# A nanobody against an acidic face of Immunity protein 10

The nanobody covered a surface of Immunity protein 10, from Planctomycetia, made of β-strands, neighbouring loops and a short helical stretch. Acidic side chains were plentiful there, interspersed with aromatic and aliphatic ones.

Target sequence: MRISFRATQSFSESDDEVVSAGVATGDDWDDAGGGYLIFARNADPSLPLEEWEQDGLHFEYKDQLYGDYGLVAACRLGSDRLSVNLSRPIDELAGVEGFDVALSIDDESYENLREGLLRIFQGTRASLTIE

Starting nanobody: QVQLVETGGGLVQAGGSLRLSCAASGNIFNIRYTGWYRQAPGKQRELVAAINNGGSTNYADSVQGRFTISRDNAKNAVYLQMNSLTPEDTAVYFCNAALTWFRIRNGKSPYWGQGTQVTVSS

In silico complex, binder last:
């Protein structure tokens, strides 16, 4: 099965420690009925990775405690949608194969999201397709 | 699982100083940001200061120049030095931590301490 929601917010944030980007429903994005996706990686890709960091791409939905590395097989970013296919099941979300997010965000937010995802996915095993 | 423990709260007169400590233990690998929130009676929690593992900081405007956040990586501890305290700083102060800045700045961290009371008398 696939989880679907509409995002009215996106973000792309970086500093010397972490690059992150994501999408979220409105004000109650972490409540029941809300949704968000967060992608993150180390800001310096030359730093050695620990074994649990796998290819360095951290992904979460619902709760950081259910997030992990190595979950994303593919991500597709279109002008009004973002989709994610999982490489393996999330233990806490039995039967979920991926996510389909309708985007209701302005052009500046879209461009920031696109650039953040390009940076995060670079060099990982997961594919990113910009349509 | 991560445990965060705050210490250093108390009663102080206006103009005084306090130093809060937040010690982290457990599975700290997914913590890259640690912050201090505060909540005064009848108010919403607000971000006071945050620091990432590399030492970069953020401060609320109301405390800029008076409060300093710092970290000791060897002790897995984060400190909040609070100077020039006023009664408006009276609140319960909470340590919190997360992997991303997005979670810290929205008050949606997976890990929170129990809080420590700071009371500033006039």
């Amino acid at each position: 099965m696939r989880i679907s929601f509409r995002a009215t917010q996106s973000f792309s944030e970086s500093d010397d420690e972490v690059v992150s980007a994501g999408v979220a429903t409105g004000d109650d994005w972490d409540d029941a009925g809300g949704g968000y996706l967060i992608f993150a990686r180390n800001a310096d890709p030359s730093l050695p990775l620990e074994e649990w960091e796998q290819d360095g791409l951290h992904f979460e939905y619902k709760d950081q405690l259910y997030g992990d590395y190595g979950l994303v097989a593919a991500c597709r970013l279109g002008s009004d949608r973002l989709s994610v296919n999982l490489s393996r099941p999330i233990d806490e979300l039995a039967g979920v194969e991926g996510f389909d997010v309708a985007l209701s965000i302005d052009d500046e937010s879209y461009e920031n999201l696109r650039e953040g995802l390009l940076r995060i996915f670079q060099g990982t095993r997961a594919s990113l397709t910009i349509e | 699982q991560v445990q965060l423990v705050e210490t250093g709260g108390g009663l102080v007169q206006a103009g005084g100083s306090l130093r809060l400590s937040c010690a982290a233990s457990g599975n700290i690998f997914n913590i890259r940001y640690t912050g201090w929130y505060r909540q005064a009676p009848g108010k919403q929690r607000e971000l006071v200061a945050a620091i990432n593992n590399g030492g970069s900081t953020n401060y609320a405007d109301s405390v800029q120049g008076r409060f300093t956040i710092s970290r000791d990586n060897a002790k897995n501890a984060v400190y909040l030095q609070m100077n020039s305290l006023t009664p408006e700083d009276t609140a319960v102060y909470f340590c919190n931590a997360a992997l991303t800045w997005f979670r810290i700045r929205n008050g949606k961290s997976p890990y929170w301490g129990q809080g420590t009371q700071v009371t500033v008398s006039s």

All structures and outcomes described here were computed from models of the interface, not measured. Residues are numbered sequentially along each chain, without an antibody numbering scheme.

In the starting complex, the binder's CDR1 loop reached target residues including V18, W52 and E53, while CDR2 met the target's acidic loop of D15, D16 and E17. CDR3 spread across the target's strands to W29, Q64 and L65. Each candidate was compared with the parent sequence, meaning the best design up to that point.

## CDR3 across the strands and flanking loops

The model suggested that Y111L, in CDR3, hindered recognition of the target. The tyrosine had rested against target L65, whereas leucine found no lasting partner. Although leucine is hydrophobic, it probably lacked the reach or flat face of the ring. A new hydrogen bond from binder K108 to the backbone of target D27 did not compensate, and Y111 was retained.

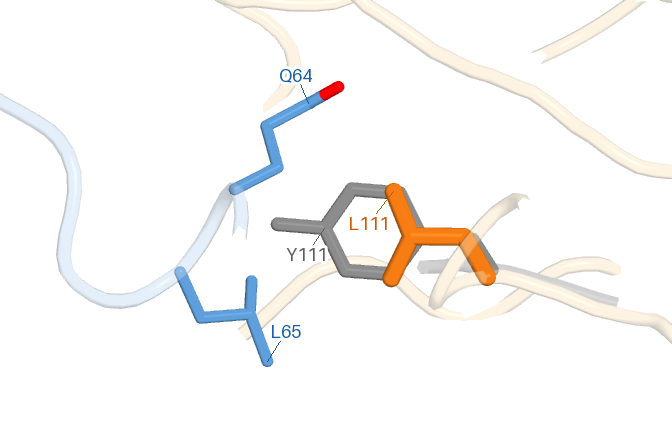
Y111L beside target Q64 and L65, with the old side chain in gray, the new one in orange and target residues in blue. Only one of the repeated predictions is pictured each time, with dashes for its possible hydrogen bonds; the description keeps to bonds found in a majority of the models.

R103I, also in CDR3, pushed predicted binding upward. Arginine had formed a salt bridge with target E60, a hydrogen bond to Y36 and a contact with Q64. Isoleucine gave these up and settled against target Y36 and I38. Burying a charged group means stripping away its water, so a compact nonpolar side chain may have suited this patch better. The change entered the parent sequence.

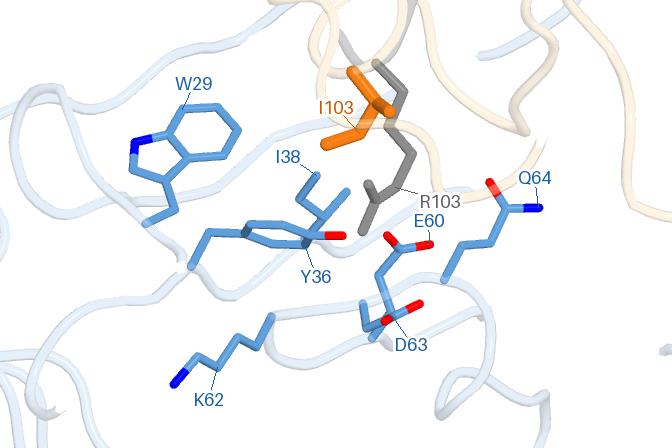
R103I among target W29, Y36, I38, E60 and Q64.

If F102T+Y111F was introduced into CDR3, binding was expected to weaken greatly. F102 had nestled among target F11, W29 and I38, with its backbone hydrogen-bonded to E13, and Y111 had met target L65. The candidate could not be placed reliably on the target and was dropped. Losing the ring at 102 was a plausible cause, but the two changes were not separated.

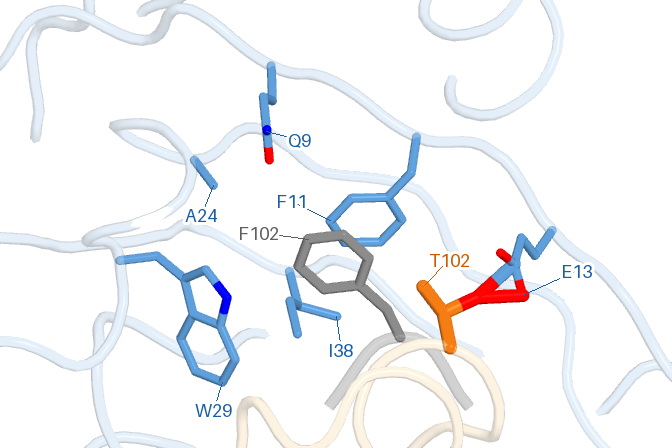
F102T with target F11, E13, W29 and I38.

## CDR2 and CDR1 at the acidic loop and helix

The next change was S56K in CDR2, and the binder's modelled hold on the target became tighter. Serine had hydrogen-bonded to target D16, while lysine only grazed D15 and D16. Direct contacts thus did not explain the gain, though a positive charge could have attracted this acidic loop without forming a fixed salt bridge. K56 was carried forward.

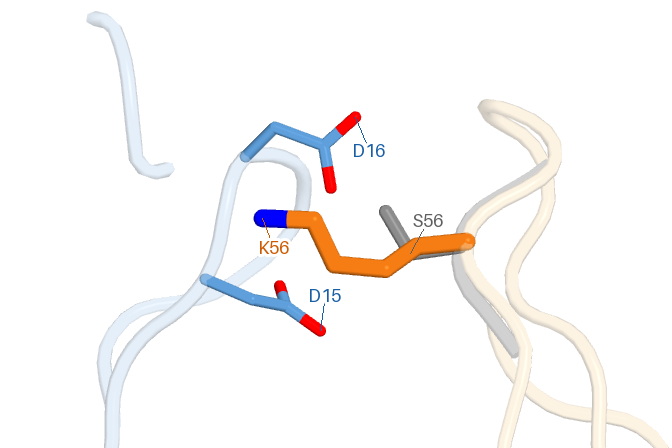
S56K near target D15 and D16.

The model indicated that F29D+N96T enhanced recognition. In CDR1, aspartate lay against target W52, as phenylalanine had. At the base of CDR3, neither asparagine nor threonine at 96 made a persistent contact with the target. The contacts offered no explanation, and neither change could be credited alone. Both joined the parent sequence.

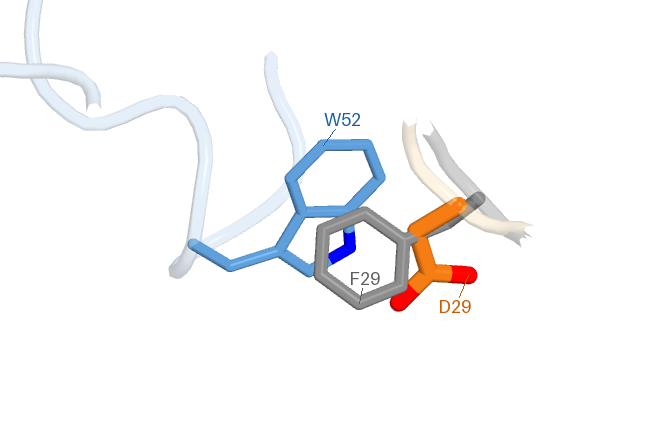
F29D beside target W52.

## CDR3 and CDR1 among aromatic and charged residues

F102G drove predicted binding sharply downward. Glycine removed the CDR3 ring that had fitted among target F11, W29 and I38, and no dependable arrangement of the complex emerged. This isolated change suggested that the hydrophobic cluster needed filling, although glycine might also have made the loop too flexible. F102 stayed.

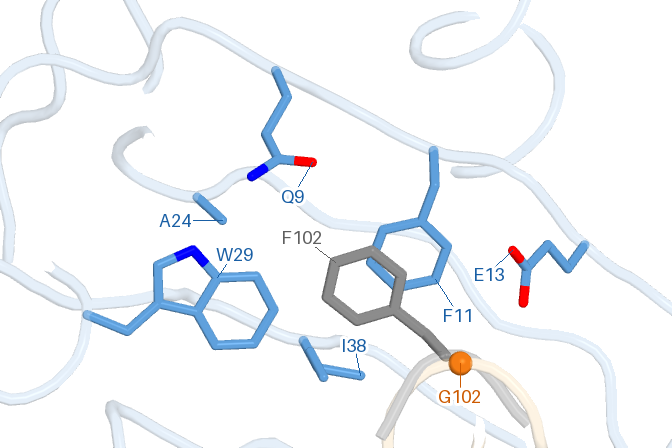
F102G, laid onto the parent's pose, with target F11, E13, W29 and I38.

With R32L introduced into CDR1, binding was predicted to weaken severely. Leucine preserved the contact with target V18 but lost arginine's salt bridges to E17 and E53. Unlike the arginine at binder position 103, this one appeared to be needed for its charge, and it was kept.

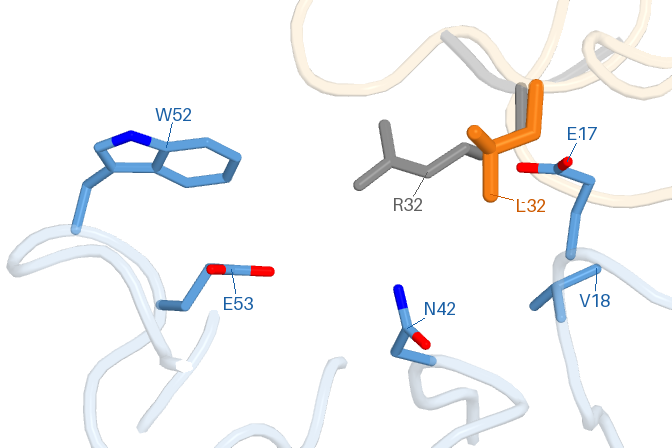
R32L among target E17, V18, N42, W52 and E53.

Under I31V+L99T, the computed hold was far looser. In CDR1, I31 had brushed target Q64, and valine lost even that. In CDR3, threonine kept the backbone hydrogen bond to Q64 but lacked leucine's contact with target H58. The backbone hydrogen bond between binder N30 and Q64 also vanished. The smaller side chains may have left this region poorly supported, and the pair was discarded.

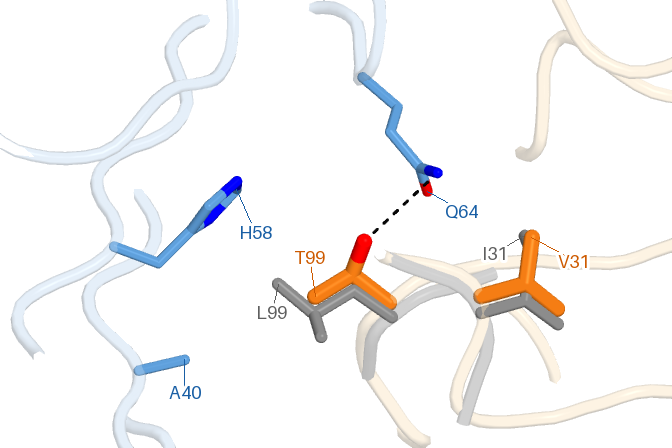
I31V+L99T near target A40, H58 and Q64.

The model suggested that N106D, in CDR3, strongly hindered recognition. Both side chains lay against target W29, but the backbone hydrogen bond between binder F102 and target E13 was lost, and binder W101 came against E13. A negative charge may have been unwelcome in a loop that faced target E13 and D30. The parent sequence kept N106.

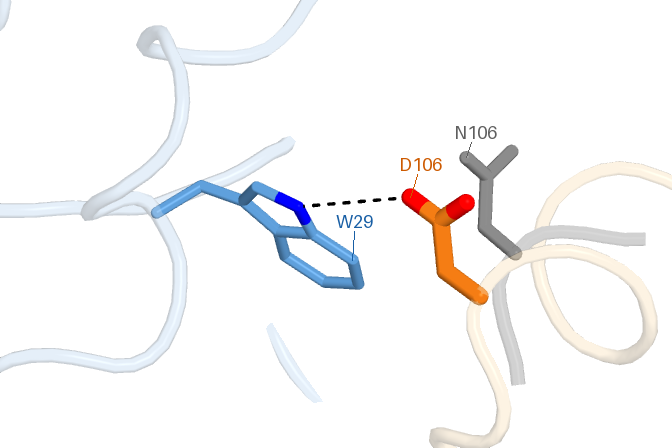
N106D beside target W29.

D29S moved predicted binding essentially nowhere. Serine contacted target W52 as aspartate had, so the earlier gain from F29D+N96T probably did not depend on a negative charge at this CDR1 position. D29 remained.

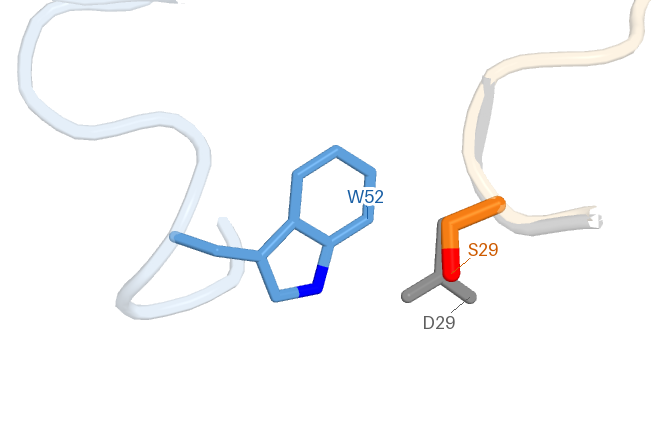
D29S beside target W52.

## The regions around target Q64 and D15

If L99P was introduced into CDR3, binding was expected to weaken greatly. Leucine had touched target H58 and hydrogen-bonded through its backbone to Q64, but the proline candidate had no trustworthy placement. Proline lacks an amide hydrogen and restricts the backbone, either of which could have disturbed this arrangement. It was not adopted.

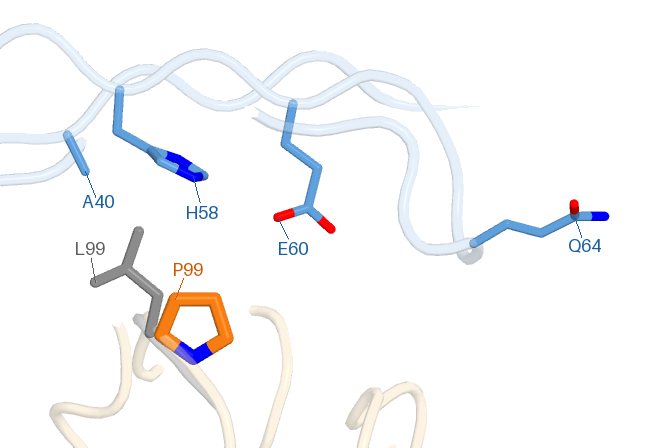
L99P with target A40, H58, E60 and Q64.

The change Y111T left the modelled hold much looser. The CDR3 contact with target L65 disappeared and the nanobody shifted, with binder N30 losing its hydrogen bond to target Q64 and binder R32 its salt bridge to target E17. Together with Y111L, this implied that the ring helped to seat the whole binder. Y111 stayed.

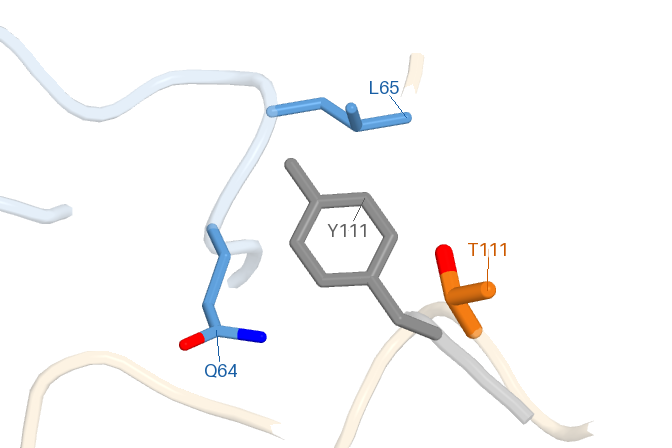
Y111T beside target Q64 and L65.

The model suggested that Y33Q, in CDR1, had little effect on recognition. Glutamine preserved the hydrogen bond to target D15, although tyrosine's close fit against D15 and V18 was lost, as was the contact of binder T100 with target S20. The hydrogen bond may therefore have mattered more than the ring. With no clear gain, Y33 was retained.

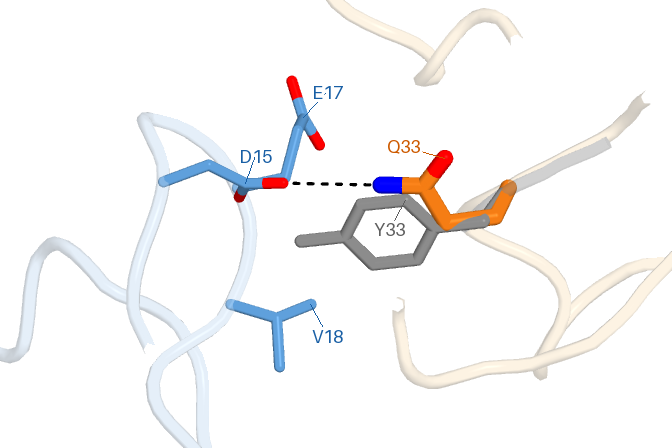
Y33Q near target D15, E17 and V18.

Y33H+L99A pushed predicted binding steeply downward. The parent's Y33 had engaged target D15 and V18, and its L99 target H58 and Q64, but the new complex was too uncertain for contacts to be assigned. Shortening L99 was a reasonable suspect given the earlier candidates, though histidine could have contributed. Neither change was kept.

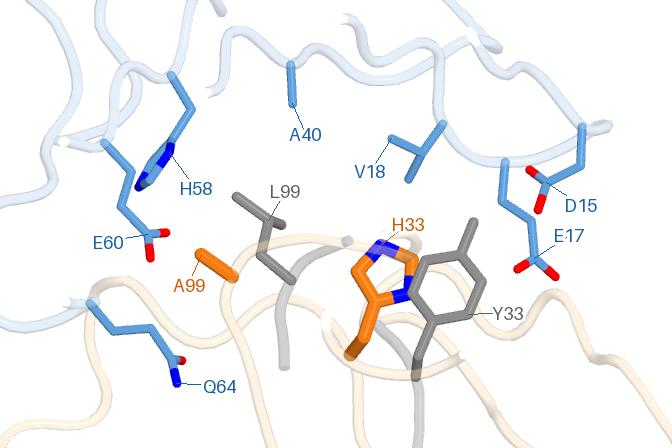
Y33H+L99A with target D15, V18, H58 and Q64.

With A98L introduced into CDR3, binding was predicted to become far weaker. Alanine had only skimmed target Q64, yet leucine left the binder without a reliable position. There was probably no room for a larger side chain, a reminder that a residue with little target contact can still be constrained. A98 remained.

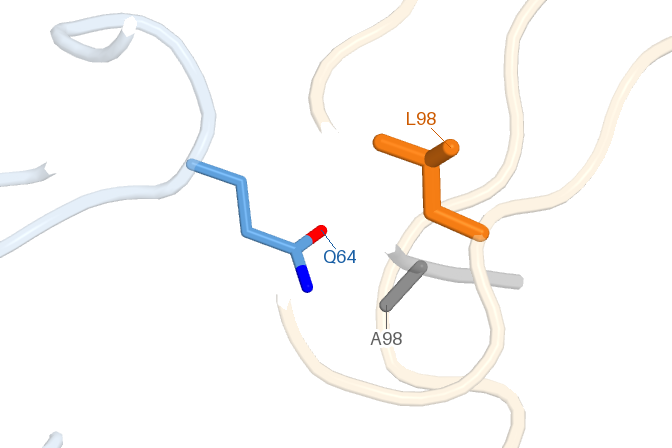
A98L beside target Q64.

After the change L99N, the computed hold was far looser. Leucine's contact with target H58 and backbone hydrogen bond to Q64 gave way to glancing contacts with V18, H58, E60 and Q64. Binder N30, R32 and T100 also lost their respective links to target Y69, E17 and S20. Asparagine is close to leucine in size, so nonpolar character and shape seemed to matter here. L99 was retained.

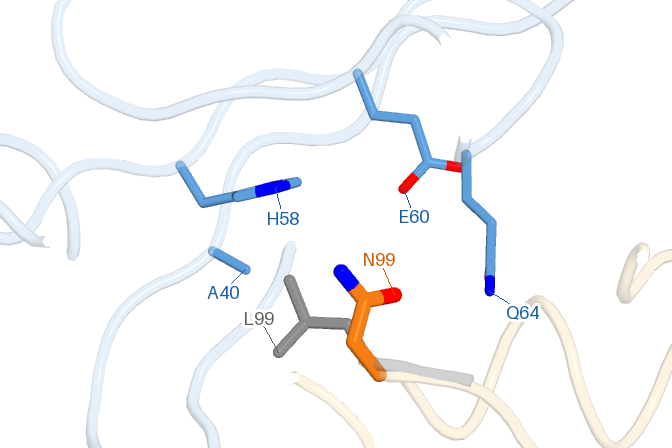
L99N with target A40, H58, E60 and Q64.

## Contacts at target D15, W29 and E13

The model indicated that Y33N+N106Y greatly hindered recognition. The original CDR1 and CDR3 residues had met target D15 and W29, respectively, and the candidate yielded no credible complex. Asparagine might have been too short at 33, or tyrosine too bulky at 106, but their effects could not be told apart. The pair was set aside.

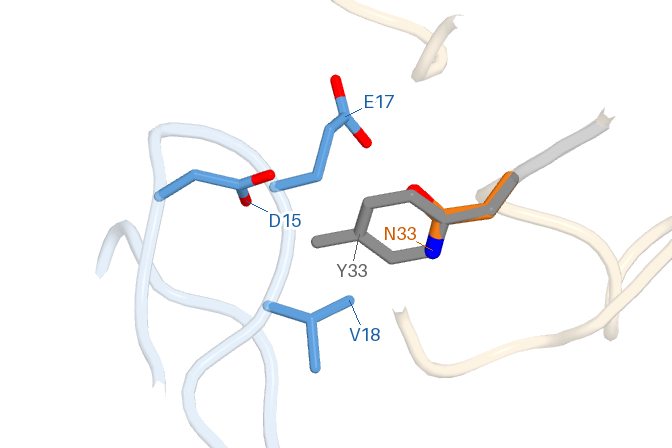
Y33N, laid onto the parent's pose, with target D15, E17 and V18.

W101H, in CDR3, pushed predicted binding downward. Both rings made only marginal contact with target E13, but neighbouring binder T100 lost its contact with target S20. Tryptophan may have acted indirectly by supporting the loop's shape, and it was kept.

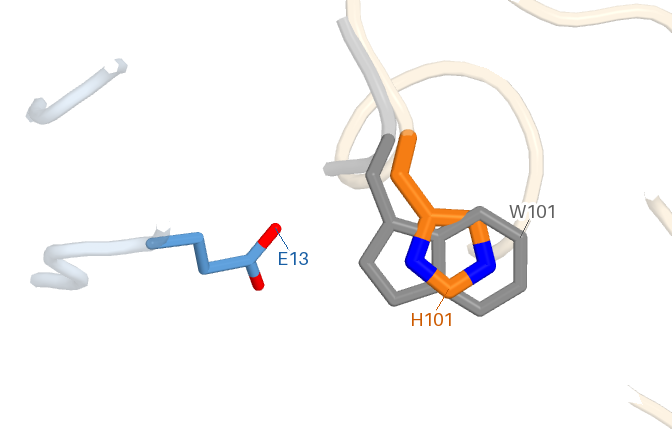
W101H beside target E13.

## The interface as a whole

The best design carried F29D+S56K+N96T+R103I. It was predicted to bind far better than the starting nanobody, and its interface was modelled with confidence.

Final sequence: QVQLVETGGGLVQAGGSLRLSCAASGNIDNIRYTGWYRQAPGKQRELVAAINNGGKTNYADSVQGRFTISRDNAKNAVYLQMNSLTPEDTAVYFCTAALTWFIIRNGKSPYWGQGTQVTVSS

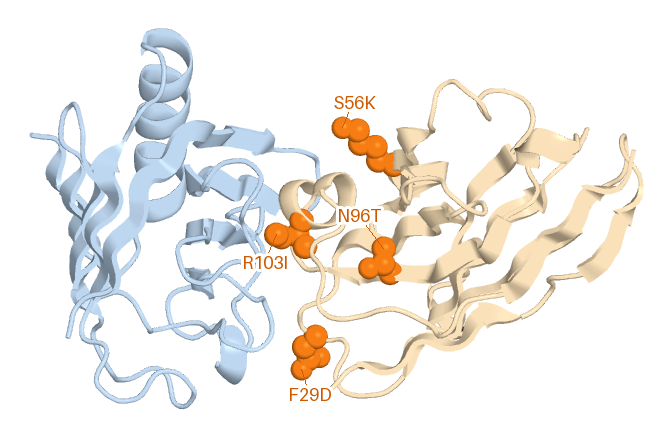
The final complex, with the target in pale blue, the binder in pale orange and side chains that differ from the start as orange spheres.

The predictions favored a CDR3 with well-fitted hydrophobic side chains: leucine at 99 against target H58, phenylalanine at 102 among target F11, W29 and I38, isoleucine at 103 against target Y36 and I38, and tyrosine at 111 beside target L65. They also favored positive charge facing the target's acidic residues, with binder R32 bridging E17 and E53 and binder K56 near D15 and D16. Binder position 33 accepted tyrosine or glutamine, each hydrogen-bonding to target D15, and position 29 accepted aspartate or serine.

The changes to avoid, according to the predictions, were removing the ring at binder position 102 or 111, removing the charge at 32, placing a polar residue or proline at 99, and adding a negative charge at 106. The models also preferred a small alanine at 98 and a large tryptophan at 101, even though both scarcely touched the target.